The binder covered a largely helical surface of an XRE-family transcriptional regulator from Bacillota, where positively charged lysine and arginine side chains lay beside a small nonpolar patch. The binder was a nanobody (VHH). All structures and binding effects described here were computed rather than measured.

Target sequence: MLRLRQERQQRGLTQVKLSGMTGIASTDISAIENGWKRPYPGWKKRIAKALGVYGPKADQLFEEIR

Starting nanobody: QVQLVESGGGLVQAGGSLRLSCGASGTSGFIYLMGWYRQASGKQRELVASIFHIGYTIYADSVKGRFTISRDNAKNTVYLQMNSLKPEDTAVYYCKADAARGDDEYDYWGQGTQVTVSS

Predicted structure:
Amino acid sequence: MLRLRQERQQRGLTQVKLSGMTGIASTDISAIENGWKRPYPGWKKRIAKALGVYGPKADQLFEEIR
Amino acid sequence: QVQLVESGGGLVQAGGSLRLSCGASGTSGFIYLMGWYRQASGKQRELVASIFHIGYTIYADSVKGRFTISRDNAKNTVYLQMNSLKPEDTAVYYCKADAARGDDEYDYWGQGTQVTVSS
């Protein structure tokens, strides 16, 4: 499970809402959060912006958490 | 290939209001996010407000309750209504548009418009 799921949920955003914000299909957002799919660099930037996360913390979104 | 044109800046007394506009033209793909940044003399550029094409907004804490961002997706135009202006709001205000094309992302900036708030 990626830190992205935690950070999204803390902001009260559904996967469907994040999909609408980023233009990334909700099935792809789910696959990314579960670690099944690596997001493209442009998708990482869009997701980070949707969560208001910038700089080094943006890269941490796509790290697995225990 | 996107041009951003800002308007609405100027000089205003403290407590006054201004409305900024920024229109995007050209071929850009999907403009999913538009917003306003500002830079006061001698300071780093900071986010003021941003709005996603679906209407979700983000505001800096310093402007919450005083500034309102909105957008017209049909015109690719973003607006910033600035009320209860303070001298510390004095800055050059920059429009930004974030676009997606395929798997890629592109950022575009306007040239800036000066807002000066006198006491």
């Amino acid at each position: 499970m990626l830190r992205l799921r935690q950070e999204r949920q803390q902001r009260g955003l559904t996967q469907v809402k994040l999909s609408g914000m980023t233009g990334i299909a909700s099935t792809d957002i789910s696959a990314i959060e579960n670690g099944w799919k690596r997001p493209y660099p442009g998708w990482k930037k869009r997701i980070a912006k949707a969560l208001g996360v910038y700089g080094p913390k943006a890269d941490q979104l796509f790290e697995e958490i225990r | 290939q996107v041009q951003l044109v800002e308007s609405g800046g100027g000089l205003v007394q403290a407590g006054g209001s201004l409305r900024l506009s920024c229109g995007a033209s050209g071929t850009s793909g999907f403009i999913y996010l538009m917003g306003w940044y500002r830079q006061a003399s001698g300071k780093q550029r900071e986010l003021v407000a941003s709005i996603f094409h679906i209407g979700y907004t983000i505001y800096a804490d310093s402007v919450k309750g005083r500034f309102t961002i909105s957008r017209d997706n049909a015109k690719n135009t973003v607006y910033l209504q600035m009320n209860s202006l303070k001298p510390e709001d004095t800055a050059v205000y920059y429009c930004k548009a974030d676009a997606a094309r395929g798997d890629d992302e592109y950022d575009y900036w306007g040239q800036g418009t000066q807002v000066t708030v006198s006491s």

Residues were numbered sequentially along each chain, without an antibody scheme. Of the nanobody's three binding loops, CDR1 rested on target R46 and K49, CDR2 covered the patch around target M21, and the acidic CDR3 lay against target Y40, K45, R46 and K49. Each design made one substitution in the baseline, the best nanobody up to that point. Substitutions always referred to the nanobody, and only improvements were carried forward.

## Design 1: D98E

D98E, in CDR3, was predicted to destabilize the complex severely. The aspartate had lain against target K49 and formed a salt bridge, a pairing of opposite charges, with it. Glutamate kept the charge but added a methylene group, and the nanobody could no longer be placed reliably. Charge alone was apparently not enough here.

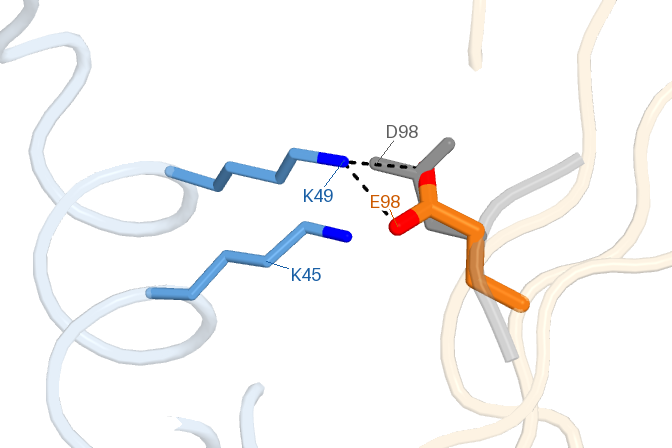
D98E near target K45 and K49, with the old side chain gray, the new one orange and target residues blue. Only one of the repeated predictions is pictured each time, with dashes for its possible hydrogen bonds; a bond that most other predictions lack is treated as absent in the text.

## Design 2: Y56S

The CDR2 substitution Y56S was predicted to be harmless, though no improvement. Tyrosine had rested on target L13, K17 and M21, whereas the small serine only grazed K17 and M21. The ring's packing therefore seemed to contribute little. The baseline kept Y56.

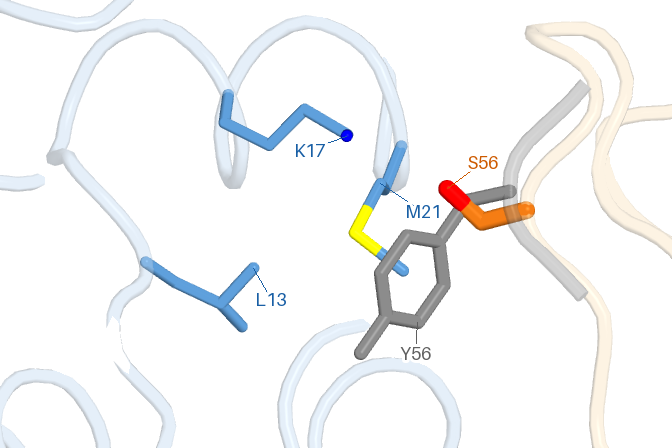
Y56S beside target L13, K17 and M21.

## Design 3: D98I

With D98I, the nanobody was far less likely to bind, by the model. Nonpolar isoleucine could not replace the salt bridge to target K49, and no dependable arrangement emerged. Taken with D98E, this suggested that the position needed both a negative charge and a short reach.

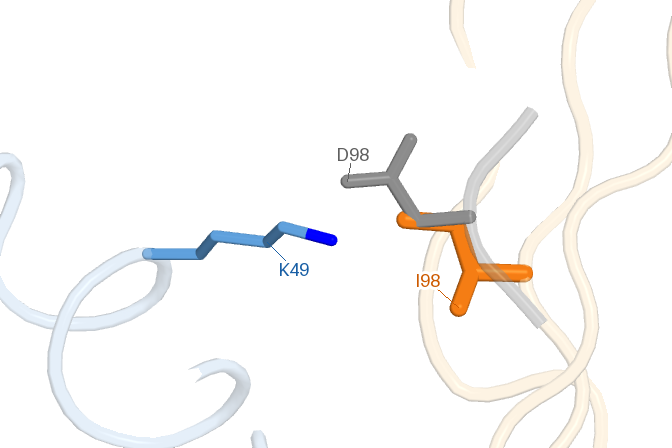
D98I next to target K49.

## Design 4: Y32Q

Predicted affinity decreased with Y32Q, in CDR1. The tyrosine had leaned on target R46, and aromatic rings generally make good partners for arginine's flat, charged end. Flexible glutamine offered no such face, a plausible cause, although the complex was too uncertain to show new contacts.

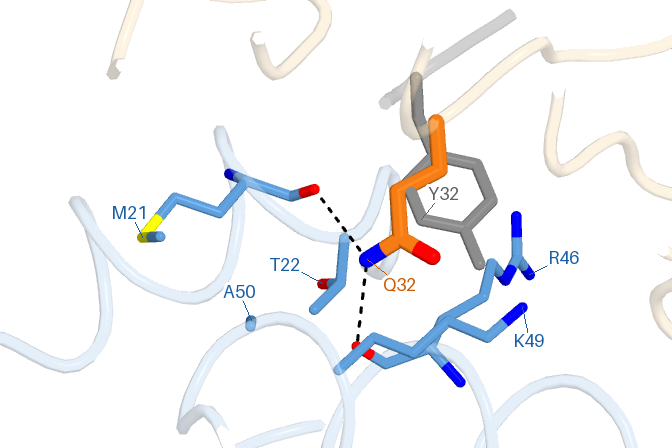
Y32Q among target M21, T22, R46, K49 and A50.

## Design 5: E105L

E105L, in CDR3, gave a much poorer predicted binder. Glutamate had run alongside target K45 and R46 and made a salt bridge with K49. With leucine, the model found no convincing fit, probably because a nonpolar side chain could not balance those positive charges.

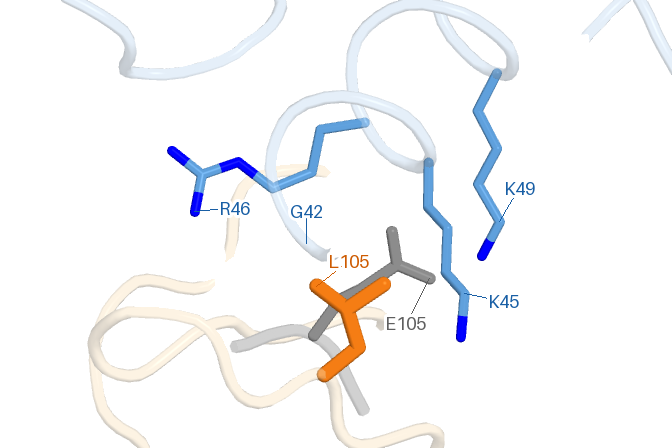
E105L with target G42, K45, R46 and K49.

## Design 6: E105Q

E105Q was predicted to be harmful. Glutamine preserved the size and much of the polarity of glutamate but could not form its salt bridge with target K49, and the nanobody's placement became uncertain. Because shape hardly changed, this comparison pointed more directly to a need for negative charge.

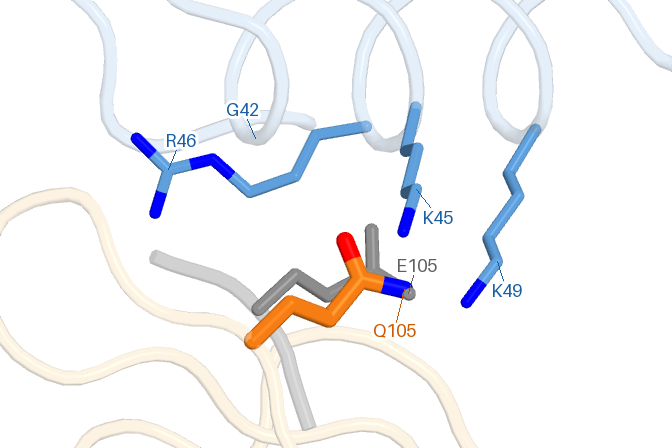
E105Q beside target G42, K45, R46 and K49.

## Design 7: E105D

E105D was predicted to stabilize the complex and became the baseline. Aspartate retained the salt bridge with target K49 and the packing against K45 and R46, and it also met G42. The shorter acid may have let the loop sit more snugly against the helix, where glycine, having no side chain, left room.

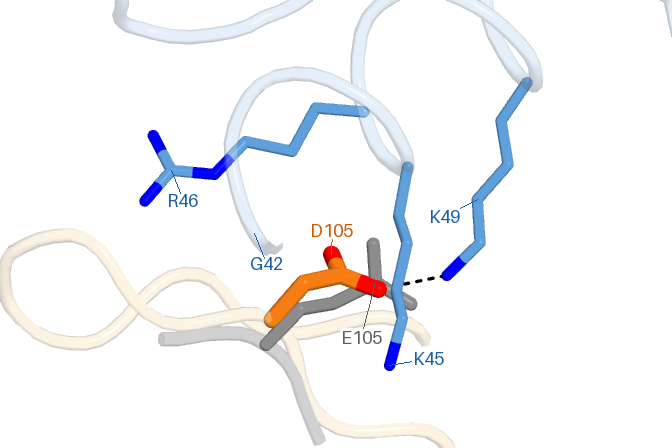
E105D near target G42, K45, R46 and K49.

## Design 8: F52H

Predicted affinity decreased sharply when F52H was made in CDR2 of the new baseline. Phenylalanine had sat on target M21 and A50, both nonpolar. Histidine's smaller, more polar ring was probably a poor match for them, but no trustworthy structure emerged to confirm that.

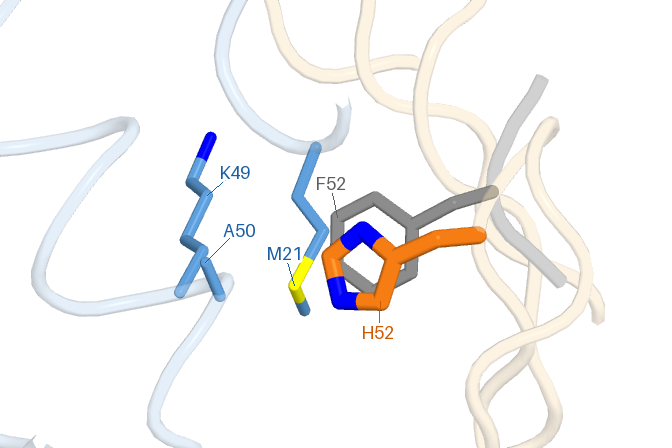
F52H with target M21, K49 and A50.

## Design 9: Y32M

Y32M was predicted to be very harmful. In this baseline, Y32 both rested on target R46 and hydrogen-bonded to K49. Methionine touched target M21, T22, R46 and K49 but lost the hydrogen bond. Elsewhere, binder D105 gained a salt bridge with target K45, while binder L33 came away from target K49. Touching more residues apparently did not make up for the missing ring and the altered packing.

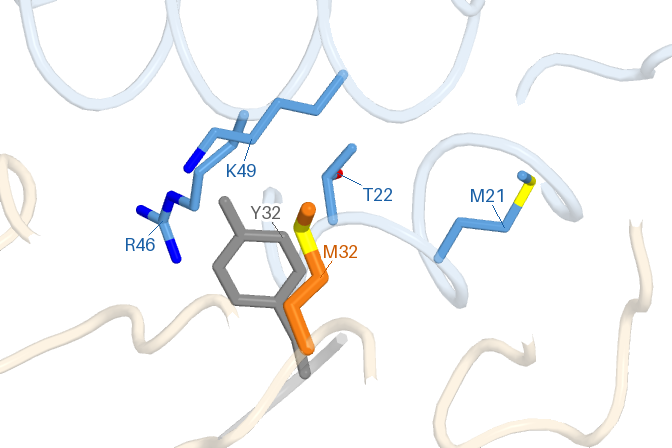
Y32M among target M21, T22, R46 and K49.

## Design 10: Y32H

Y32H left predicted affinity about the same, so tyrosine stayed. Histidine still lay against target R46, without the hydrogen bond to K49, and binder F52 picked up contact with that lysine. This suggested that an aromatic ring mattered more at position 32 than the hydrogen bond did.

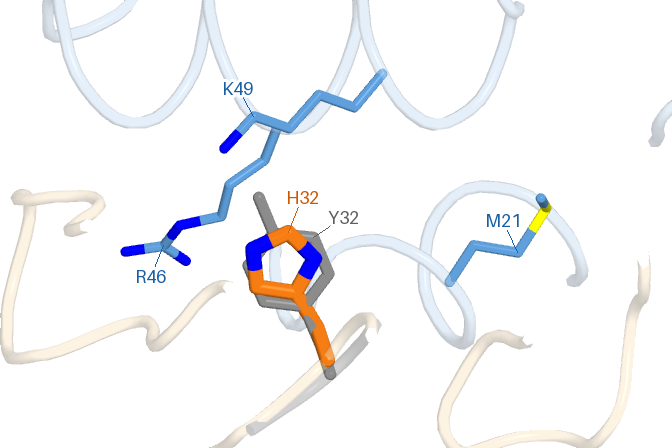
Y32H beside target M21, R46 and K49.

## Design 11: I54D

By the model, I54D in CDR2 made the nanobody less likely to bind. Isoleucine had packed against target K17, G20 and M21. Aspartate kept touching G20 and M21 and formed a salt bridge with K17. That pairing may not have repaid the cost of pulling a charge out of water and setting it on nonpolar surface.

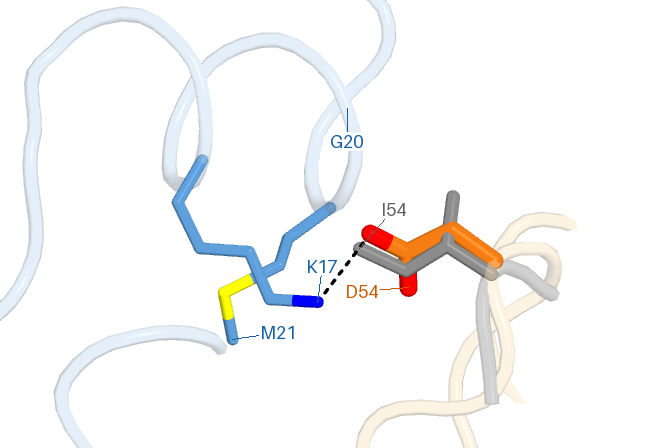
I54D with target K17, G20 and M21.

## Design 12: F52Y

F52Y produced a far poorer predicted binder. Tyrosine stayed on target M21 but lost A50, and the effects spread. Binder L33 left target K49, binder Y56 left target L13, and binder D104 lost its backbone hydrogen bond to target R46, although the backbones of binder D103 and target G42 formed a new one. The added hydroxyl probably did not fit and shifted the nanobody. As with histidine, a more polar ring seemed unwelcome.

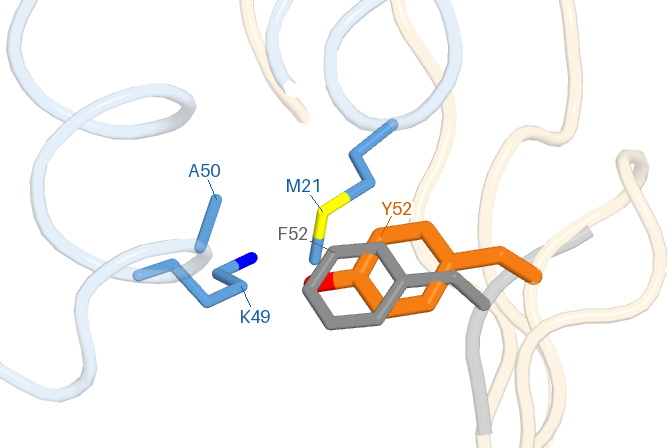
F52Y near target M21, K49 and A50.

## Design 13: Y32V

Y32V was predicted to destabilize the complex greatly. Short, branched valine could supply neither the ring against target R46 nor the hydrogen bond to K49, and the binding geometry was left unresolved. The result fitted the aromatic preference suggested by glutamine, methionine and histidine.

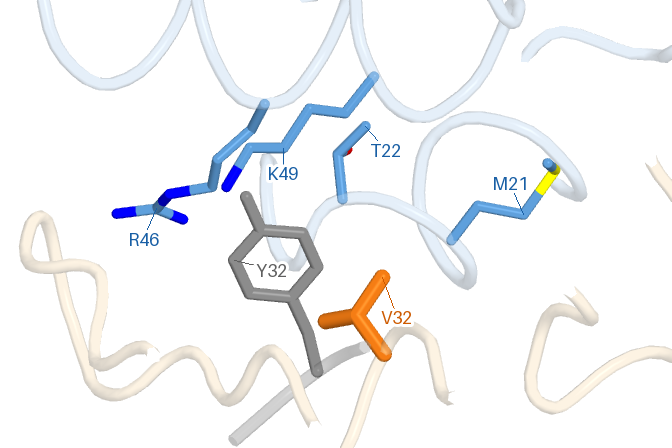
Y32V with target M21, T22, R46 and K49.

## Design 14: I54R

With I54R, predicted affinity decreased steeply. Isoleucine had fitted against target K17, G20 and M21, but the arginine design had no clear docking position. Its bulk and repulsion from K17 were both possible causes. Neither charge had suited position 54, which argued for a nonpolar side chain.

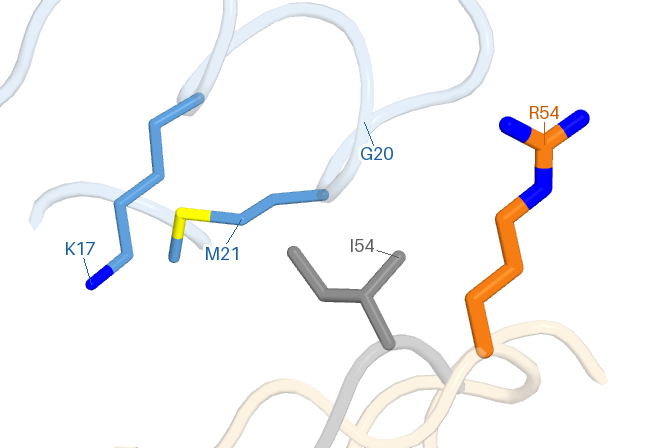
I54R beside target K17, G20 and M21.

## Design 15: I58Y

With I58Y, in CDR2, predicted affinity increased, and the substitution joined E105D in the baseline. Isoleucine had made no lasting contact with the target. Tyrosine packed against target A50, L51 and G52 and hydrogen-bonded to the backbone of A50 and G52. Its long ring and hydroxyl tip probably suited this helix end, since backbone groups at such places often lack partners within their own protein.

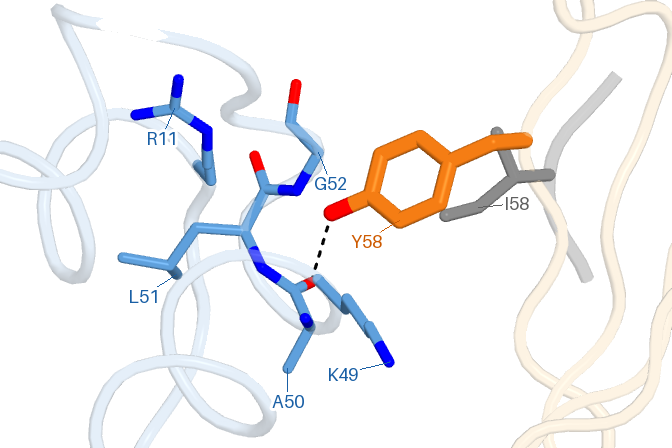
I58Y among target R11, K49, A50, L51 and G52.

## Design 16: Y58N

Y58N gave a poorer predicted binder than the updated baseline. Asparagine did not engage the target consistently, losing both the packing along A50, L51 and G52 and the backbone hydrogen bonds. Although capable of hydrogen bonding, it was presumably too short to span the gap, as isoleucine had been.

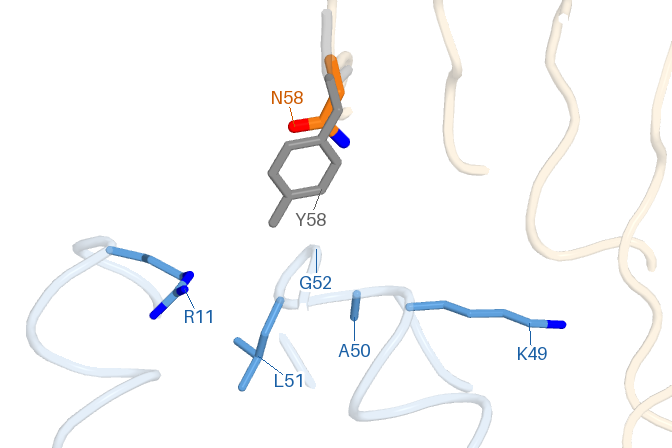
Y58N with target R11, K49, A50, L51 and G52.

## Design 17: I54V

I54V was predicted to be harmless but offered no gain, so isoleucine remained. Valine, one carbon smaller, kept contact with target G20 and M21 and gave up K17. Considered alongside aspartate and arginine, it suggested that nonpolar cover for G20 and M21 was this position's main job.

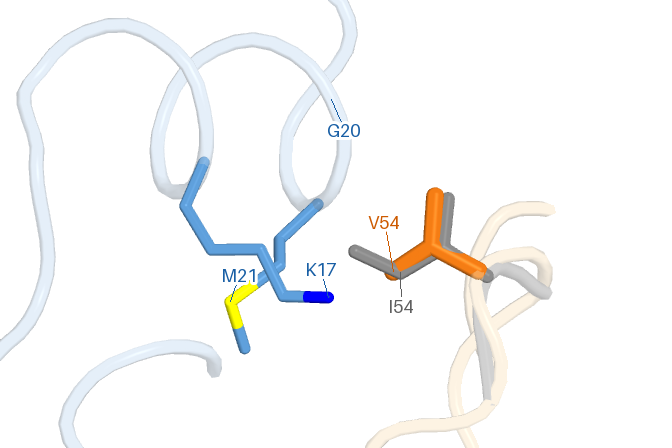
I54V near target K17, G20 and M21.

## Design 18: Y32Q

Y32Q, now made alongside E105D + I58Y, left the nanobody much less likely to bind, by the model. It removed the tyrosine that had rested on target R46 and hydrogen-bonded to K49, and again no reliable complex emerged. The gains elsewhere had apparently not made the ring dispensable.

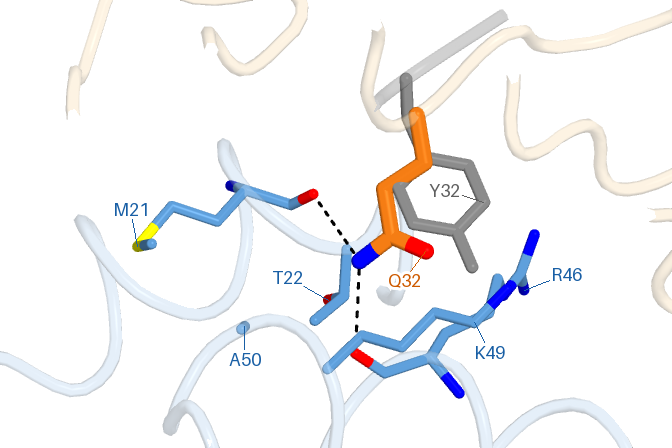
Y32Q beside target M21, T22, R46, K49 and A50.

## The final design and the target's preferences

The best design carried E105D + I58Y. It was a far better predicted binder than the starting nanobody, although confidence in its modelled interface was only moderate.

Final nanobody: QVQLVESGGGLVQAGGSLRLSCGASGTSGFIYLMGWYRQASGKQRELVASIFHIGYTYYADSVKGRFTISRDNAKNTVYLQMNSLKPEDTAVYYCKADAARGDDDYDYWGQGTQVTVSS

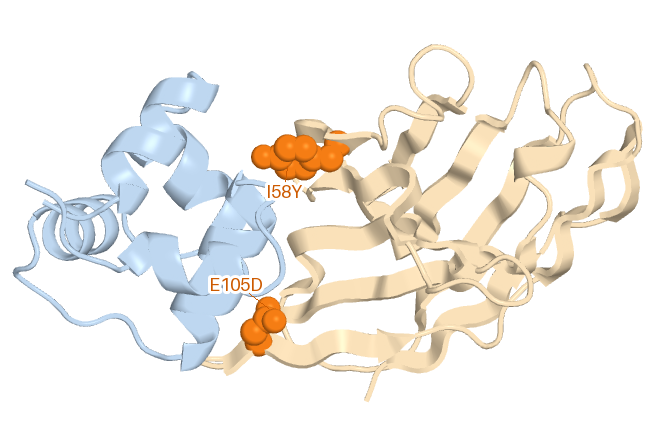
The whole final complex, with the target pale blue, the binder pale orange and the side chains changed by E105D + I58Y as orange spheres.

The predictions favored short acids around target K49. Aspartate did best at binder positions 98 and 105, where longer or uncharged side chains fared worse. Binder D107 also paired with that lysine but was never varied. Beside target R46, binder position 32 favored an aromatic ring, either tyrosine or histidine, over glutamine, methionine or valine.

On the patch around target M21, the predictions favored nonpolar side chains: phenylalanine at binder position 52 and isoleucine or valine at 54. Position 56 tolerated serine, while tyrosine at 58 extended the interface to the backbone of target A50 and G52. By the model, the changes to avoid were lengthening or neutralizing the acids at 98 and 105, removing the ring at 32, adding polarity at 52, placing a charge at 54 and shortening the side chain at 58.